# Side-chain requirements of a nanobody designed against a TusA family sulfurtransferase

A cysteine set in a loop, directly ahead of a proline, marked the site examined here on a sulfurtransferase of the TusA family from Pseudomonadota. The binder was a nanobody (VHH), and residues were numbered sequentially along each chain rather than by an antibody scheme. All structures and outcomes were computed, and none came from a binding measurement.

Target sequence: MDFFMSDVQTIDARGKRCPMPVLMAKRAINEGALSSSLEIWVTDPSAPEDFETFARLEGHTVSWEQRDQMVAITLRLSSCAFGENP

Starting nanobody: AVQLQASGGGFVQPGGSLRLSCAASGFDVNDHIIGWFRQAPGKEREFVSSIFGLINYINYADSVKGRFTISRDNSKNTVYLQMNSLRAEDTATYYCAKESDGYDEPVYSYWGQGTQVTVSS

Predicted complex (target, then binder):
Amino acid sequence: MDFFMSDVQTIDARGKRCPMPVLMAKRAINEGALSSSLEIWVTDPSAPEDFETFARLEGHTVSWEQRDQMVAITLRLSSCAFGENP
Amino acid sequence: AVQLQASGGGFVQPGGSLRLSCAASGFDVNDHIIGWFRQAPGKEREFVSSIFGLINYINYADSVKGRFTISRDNSKNTVYLQMNSLRAEDTATYYCAKESDGYDEPVYSYWGQGTQVTVSS
Repeated sequence: MDFFMSDVQTIDARGKRCPMPVLMAKRAINEGALSSSLEIWVTDPSAPEDFETFARLEGHTVSWEQRDQMVAITLRLSSCAFGENP
Repeated sequence: AVQLQASGGGFVQPGGSLRLSCAASGFDVNDHIIGWFRQAPGKEREFVSSIFGLINYINYADSVKGRFTISRDNSKNTVYLQMNSLRAEDTATYYCAKESDGYDEPVYSYWGQGTQVTVSS
């Protein structure tokens, strides 16, 4: 029963340099990602700031946590039927 | 249909300035990496500069750093290349291109028609 879809889609962007992690996430969104959240794995130290900029400009919510030798970024997509003004 | 139109080329003396425009249609320039490339006669096409508007990411070839500035105007769906302190070696046809592929680095699949820049005394 999938009355409500809130899966997490994972994108492996470890080893990718700026701007590839954000570009990969944007491609997934544009391709019609069915998940309300993305988890992006990154090793580029600039990536958390890049995703904060991306989320702010696109109206998404972002958080991240350090894991061993990578950062896991969680991007919660805005899926409202109506546009949101900040 | 994806289209890119480079314009703004011309003749200029060394030390002069030109501003190139890349007007896009069929997609939002902010959502993609837009790159400027140039090709002199008998030479391979070379990277000049790129911009990814979603994170304000800007990159320049070493040969143009400090002289060229890339920017965008989202209301016109247009990317600009301000070229200052022009040198004879900047003479080339300049092209703008849109990325659409790539895993380790951007791959540019859509190209505009070029605009000629000539720097000569």

In the starting model, nanobody residues Ile33 of CDR1 and Phe52, Leu54, Ile55 and Tyr57 of CDR2 covered a largely nonpolar target surface that included Cys18, Pro19, Val22, Leu23 and Phe54. The acidic CDR3 lay by the target's Lys16, Met20, Met24 and Arg27. Each mutant was built from and compared with the current lead, the best design up to that point.

## CDR3 and the basic residues of the target

The Glu99Met mutant replaced a CDR3 glutamate that rested against target Leu23 and formed a salt bridge with Arg27. It was predicted to diminish binding and was not kept. The mutant could not be placed reliably on the target, so its contacts were unknown. Methionine has similar length but no charge, making loss of the ion pair a plausible cause.

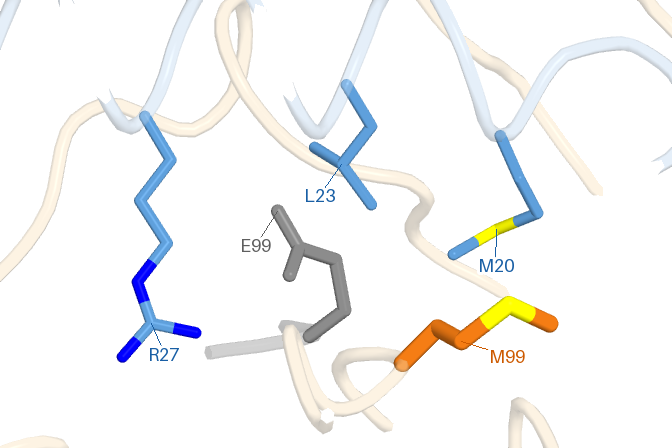
Glu99Met near target Met20, Leu23 and Arg27, with the old side chain in gray, the new one in orange and target residues in blue. These views use one predicted model apiece and draw its polar contacts as dashes; a bond that most other predictions lack is treated as absent in the text.

Glu99Ile was combined with Tyr103Glu, altering both the partner of Arg27 and a CDR3 tyrosine that lay against target Lys16 and Met24. The pair was inferior by the score. No dependable model of the complex emerged. Isoleucine cannot form a salt bridge, although this mutant alone could not show which substitution was responsible.

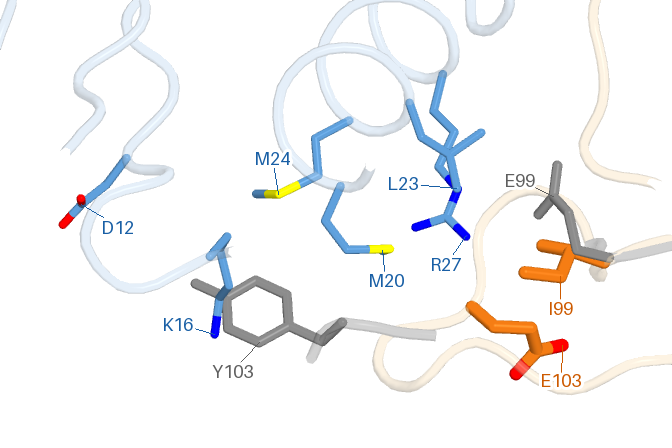
Glu99Ile and Tyr103Glu laid onto the earlier design's pose, near target Lys16, Leu23, Met24 and Arg27.

Tyr103Glu was then made alone, removing the ring from target Lys16 and Met24. Predicted binding was essentially unchanged, and the starting design remained the current lead. Glu103 was linked to Lys16 by a backbone hydrogen bond. The ring therefore seemed dispensable, which pointed to Glu99Ile as the likelier liability in the preceding pair.

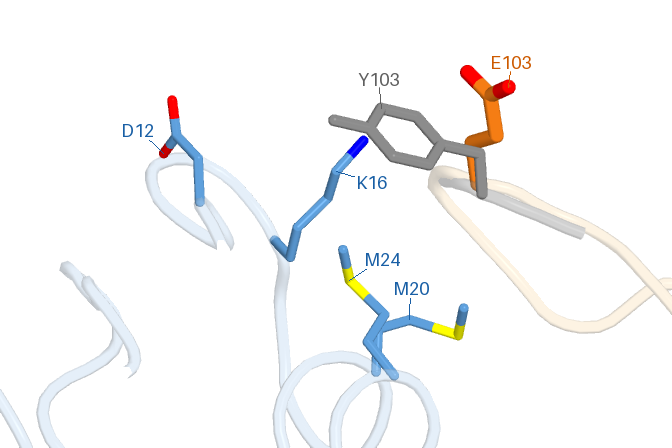
Tyr103Glu with target Asp12, Lys16, Met20 and Met24.

Glu99Asp and Glu105Asp together shortened two CDR3 acids, the former in contact with target Leu23 and Arg27, the latter only grazing Met20. The score was about level with that of the current lead, and neither was retained. Asp99 preserved both the Leu23 contact and the salt bridge, while Asp105 had no persistent partner. In CDR1, Asp31 lost its salt bridge to target Lys26. Charge appeared to matter more than length at position 99, although offsetting effects could not be excluded.

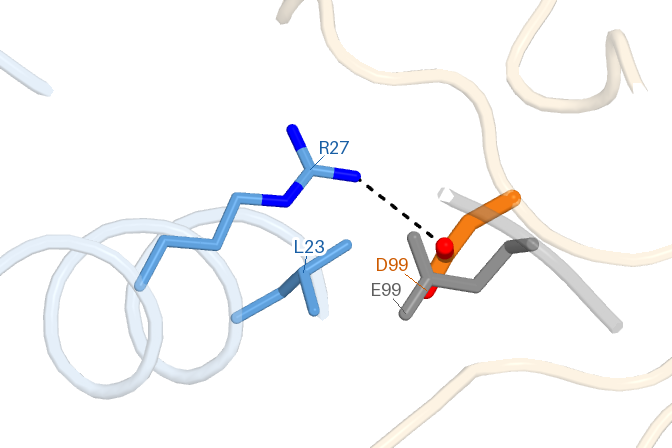
Glu99Asp beside target Leu23 and Arg27.

## The surface around target Pro19 and Leu23

Ile33Tyr and Leu54Asn changed a CDR1 residue seated on target Pro19 and Leu23 and a CDR2 residue lying against Lys26, Phe54 and Glu58. This mutant was expected to be a far weaker binder. Its position on the target was uncertain. Tyrosine may have crowded the interface, and asparagine may have given up nonpolar contact, but the two effects were not separated.

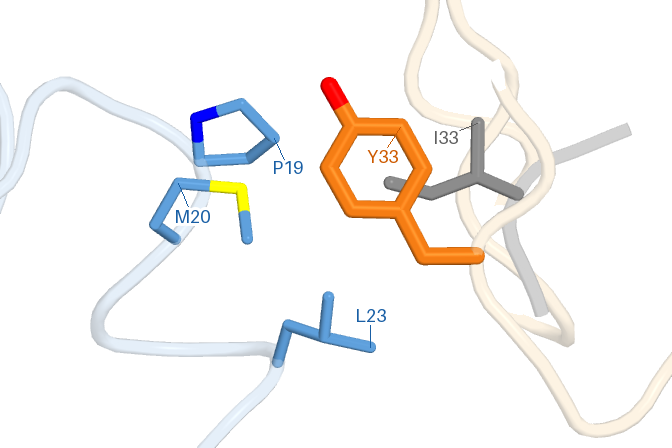
Ile33Tyr with target Pro19, Met20 and Leu23.

Ile55Phe was paired with Glu99His. In CDR2, Ile55 had touched target Pro19, Val22, Asp50 and Phe54, while Glu99 had paired with Arg27. The combination was expected to hurt greatly. It gave no trustworthy binding geometry, and either the added bulk at position 55 or the missing negative charge at position 99 could have contributed.

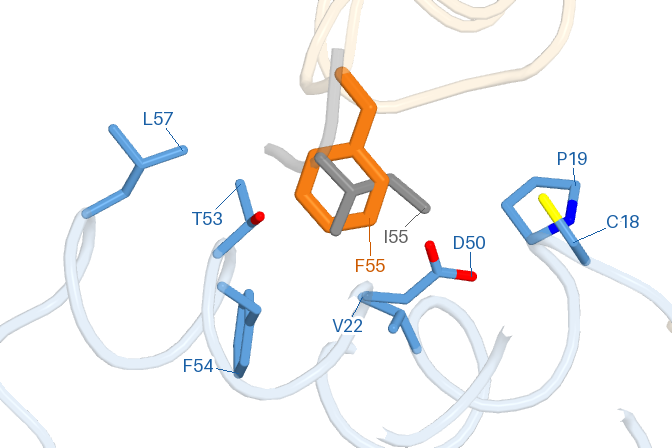
Ile55Phe among target Pro19, Val22, Asp50, Thr53 and Phe54.

Glu99Trp put a large aromatic group in place of the acid that met target Leu23 and Arg27. A weaker binder was expected, and the current lead stood. The new contacts could not be assigned with confidence. As with methionine, greater hydrophobicity near Leu23 apparently did not compensate for the carboxylate.

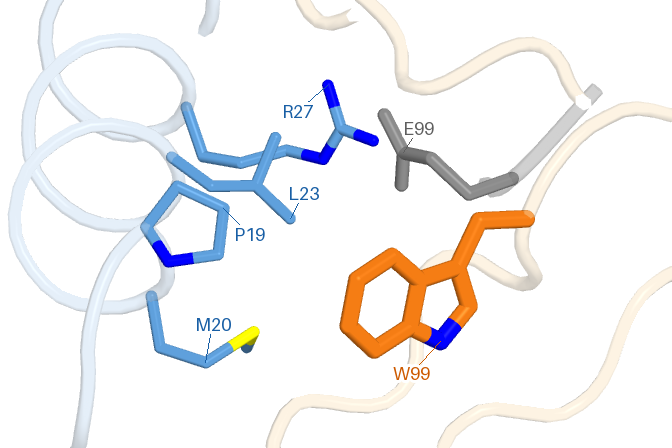
Glu99Trp near target Pro19, Met20, Leu23 and Arg27.

On its own, Ile55Phe enlarged the side chain lodged among target Pro19, Val22, Asp50 and Phe54. It was predicted to diminish binding sharply. Again no reliable arrangement was found. This substitution was thus sufficient for a large loss without Glu99His, probably because a rigid ring fitted poorly in the space that isoleucine had occupied.

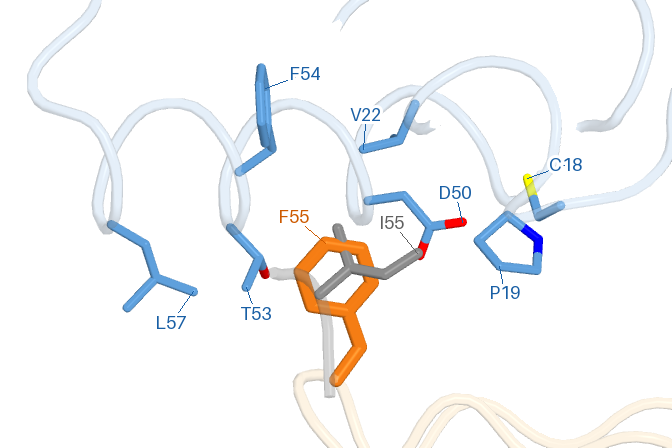
Ile55Phe with target Cys18, Pro19, Val22, Asp50, Thr53, Phe54 and Leu57.

## Target Lys16 and the neighbouring helix

Tyr103Ser and Asp104Thr placed small hydroxyl-bearing residues in CDR3, where the tyrosine had leaned on target Lys16 and Met24 and the aspartate had formed a salt bridge with Lys16. The mutant was superior by the score and became the current lead, so both substitutions were carried forward. Ser103 made a backbone hydrogen bond to target Arg27, while Gly102 lost its own. Thr104 hydrogen-bonded to Lys16 and lay against both Lys16 and Met24, and the nanobody's Glu105 gained a salt bridge to Lys16. The loop seemed to have redistributed its roles, with threonine supplying the packing and the next acid supplying the charge. Neither substitution could be credited separately.

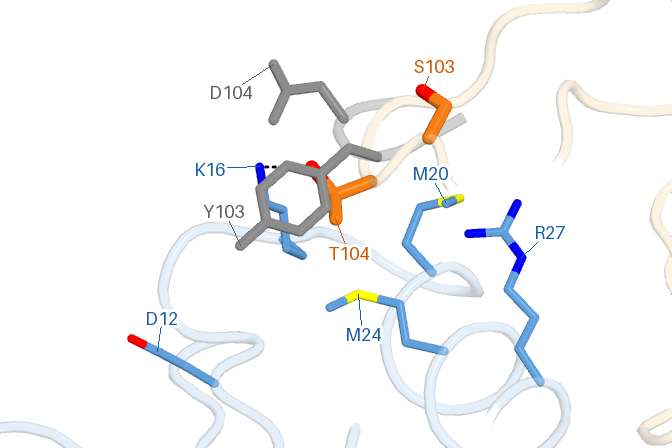
Tyr103Ser and Asp104Thr with target Lys16, Met20, Met24 and Arg27.

Phe52Ile removed the CDR2 ring that covered target Pro19, Val22 and Leu23. By the score, the result was far inferior to the current lead. The complex could not be modelled with confidence. Because isoleucine is also nonpolar, the breadth and flat shape of phenylalanine were probably what suited this patch.

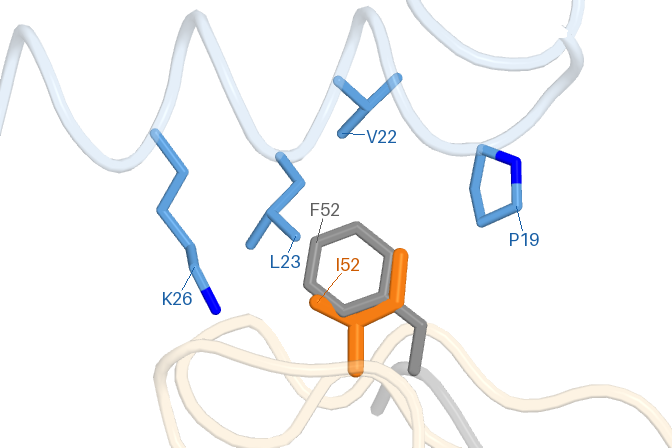
Phe52Ile facing target Pro19, Val22, Leu23 and Lys26.

Glu105Arg reversed the charge of the CDR3 residue now paired with target Lys16. It was expected to hurt binding severely and was discarded. Although no secure placement was obtained, exchanging an ion pair for two neighbouring positive charges offered a straightforward explanation.

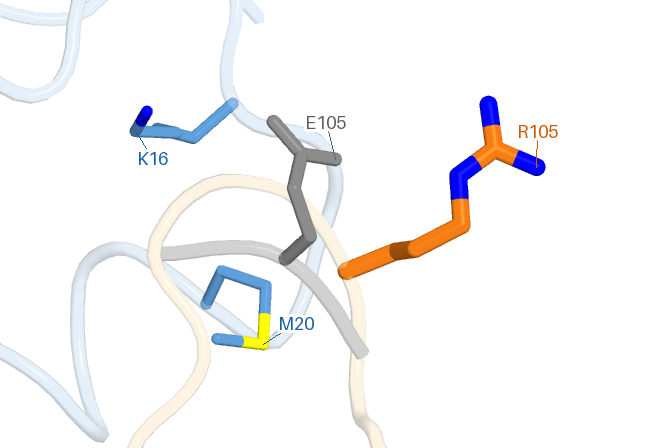
Glu105Arg beside target Lys16 and Met20.

## CDR3 over target Met20

Pro106Leu replaced a CDR3 proline that rested on target Met20. The substitution was predicted to boost binding and joined Ser103 and Thr104 in the current lead. Leu106 contacted the same methionine and acquired no new partner. Its longer side chain may have covered Met20 more fully, or removal of the proline ring may have let the backbone settle more favorably.

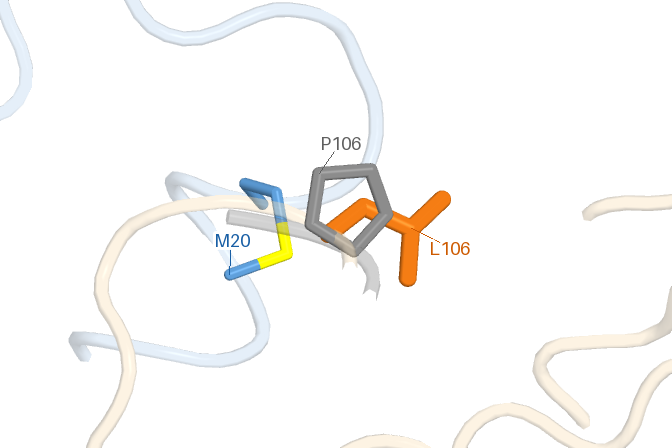
Pro106Leu against target Met20.

Leu106Ile exchanged that leucine, in contact with target Met20, for its isomer. This mutant was expected to be a weaker binder, and leucine stayed. Ile106 only brushed target Pro19 and Met20. Isoleucine branches at the β-carbon, closer to the backbone, and so probably presented less of its bulk to the methionine.

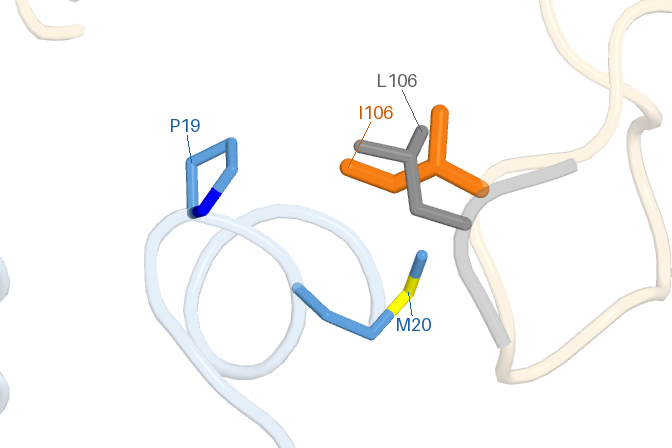
Leu106Ile with target Pro19 and Met20.

## CDR1 and CDR2 on the nonpolar face

Ile33Arg introduced a long, charged side chain at the CDR1 position that touched target Pro19 and Leu23. Binding was predicted to diminish greatly. The modelling did not settle on a credible complex. Those target side chains offer nothing to compensate a buried charge, and together with the earlier mutant containing Tyr33, the result suggested a preference for a compact nonpolar residue.

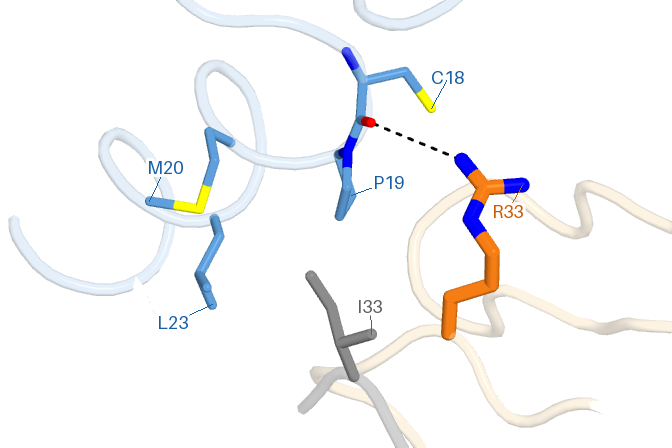
Ile33Arg near target Cys18, Pro19, Met20 and Leu23.

Ile55Leu shifted the branch point of a CDR2 side chain that, in the current lead, met target Val22, Asp50, Thr53 and Phe54. It was inferior by the score and was not adopted. Leu55 touched the same residues, and the nanobody's Thr104 even gained a backbone hydrogen bond to target Lys16. The contacts did not explain the loss, which may have reflected a finer difference in fit.

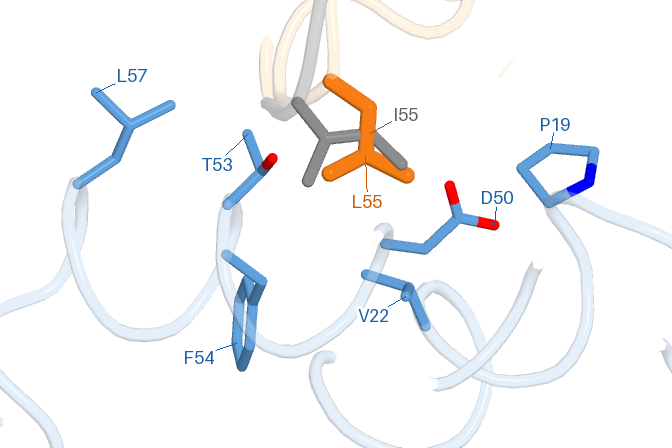
Ile55Leu among target Val22, Asp50, Thr53 and Phe54.

Ile55Phe was made again, now alongside the altered CDR3, replacing the isoleucine beside target Val22, Asp50, Thr53 and Phe54. A much weaker binder was expected here too. This time contacts could be assigned: the ring touched Pro19, Val22, Asp50 and Thr53, but not Phe54. Since leucine had kept the Phe54 contact and still fallen short, overall shape seemed a better explanation than any single lost partner.

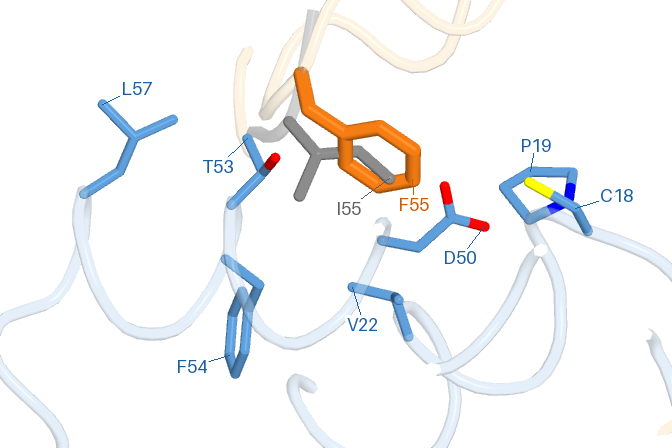
Ile55Phe beside target Pro19, Val22, Asp50, Thr53 and Phe54.

## CDR3 between target Lys16 and Met20

Glu105Asp removed a methylene group from the CDR3 acid that formed a salt bridge with target Lys16. The change was expected to help and was incorporated into the current lead. Asp105 kept the same bridge, so the contacts alone did not account for the gain, but a shorter side chain may sacrifice less flexibility on pairing. The same substitution had made no clear difference when combined with Glu99Asp, at a stage when position 105 did not engage Lys16. Its value therefore probably depended on the surrounding loop.

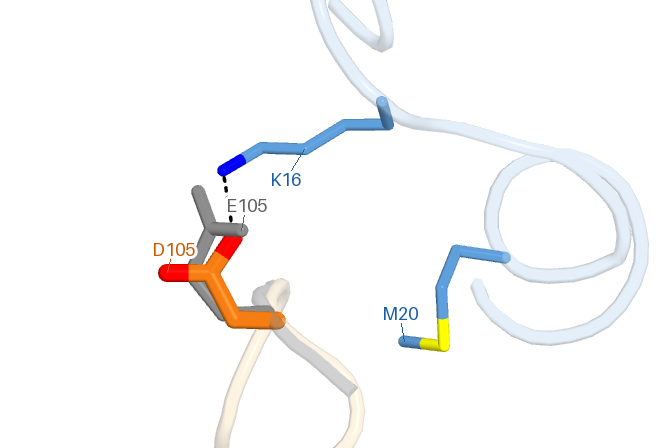
Glu105Asp with target Lys16 and Met20.

Leu106Val shortened the CDR3 side chain lying on target Met20. The mutant was inferior by the score, and leucine was retained. Val106 still contacted Met20, but in CDR2, Tyr57 lost a hydrogen bond to the backbone of target Cys18. Valine, like isoleucine, is β-branched, which supported the inference that this position favored bulk farther from the backbone.

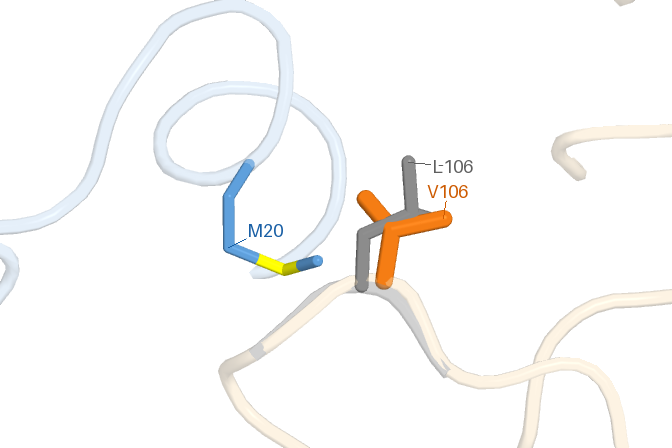
Leu106Val against target Met20.

## The interface as a whole

The best design overall carried Tyr103Ser, Asp104Thr, Glu105Asp and Pro106Leu, all in one stretch of CDR3. It was far superior to the starting nanobody by the score, and its interface was predicted with moderate confidence.

Final nanobody: AVQLQASGGGFVQPGGSLRLSCAASGFDVNDHIIGWFRQAPGKEREFVSSIFGLINYINYADSVKGRFTISRDNSKNTVYLQMNSLRAEDTATYYCAKESDGSTDLVYSYWGQGTQVTVSS

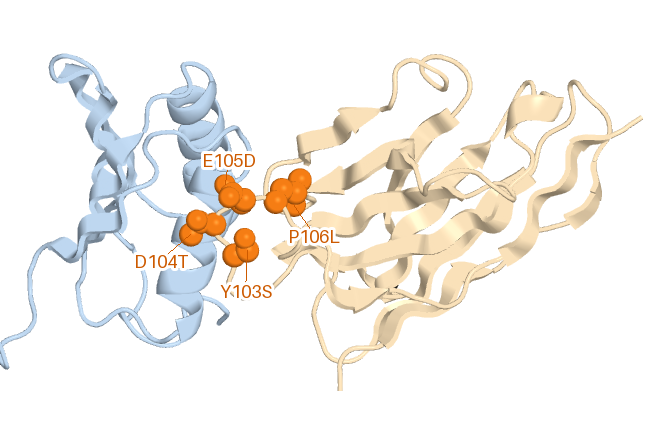
The final complex, with the target in pale blue, the nanobody in pale orange and side chains that differ from the start as orange spheres.

On the nonpolar face of the target, the predictions favored closely fitted hydrophobic residues: Ile33 over target Pro19 and Leu23, the ring of Phe52 across Pro19, Val22 and Leu23, and Ile55 against Val22, Asp50, Thr53 and Phe54. The nanobody's Asp31, Leu54 and Tyr57 completed this side of the interface, although none was varied alone.

In CDR3, the predictions favored small polar residues at positions 103 and 104 as a pair, aspartate at 105 facing target Lys16, and leucine at 106 on Met20. An acid was also preferred at 99 in the starting design. In the final model, however, Glu99 retained only its Leu23 contact, and target Arg27 was held by backbone hydrogen bonds with Ser100, Asp101 and Ser103.

The changes predicted to be worth avoiding were a bulky or charged residue at 33, loss of the ring at 52, leucine or especially phenylalanine at 55, a nonpolar residue at 99, a positive charge at 105 and β-branching at 106.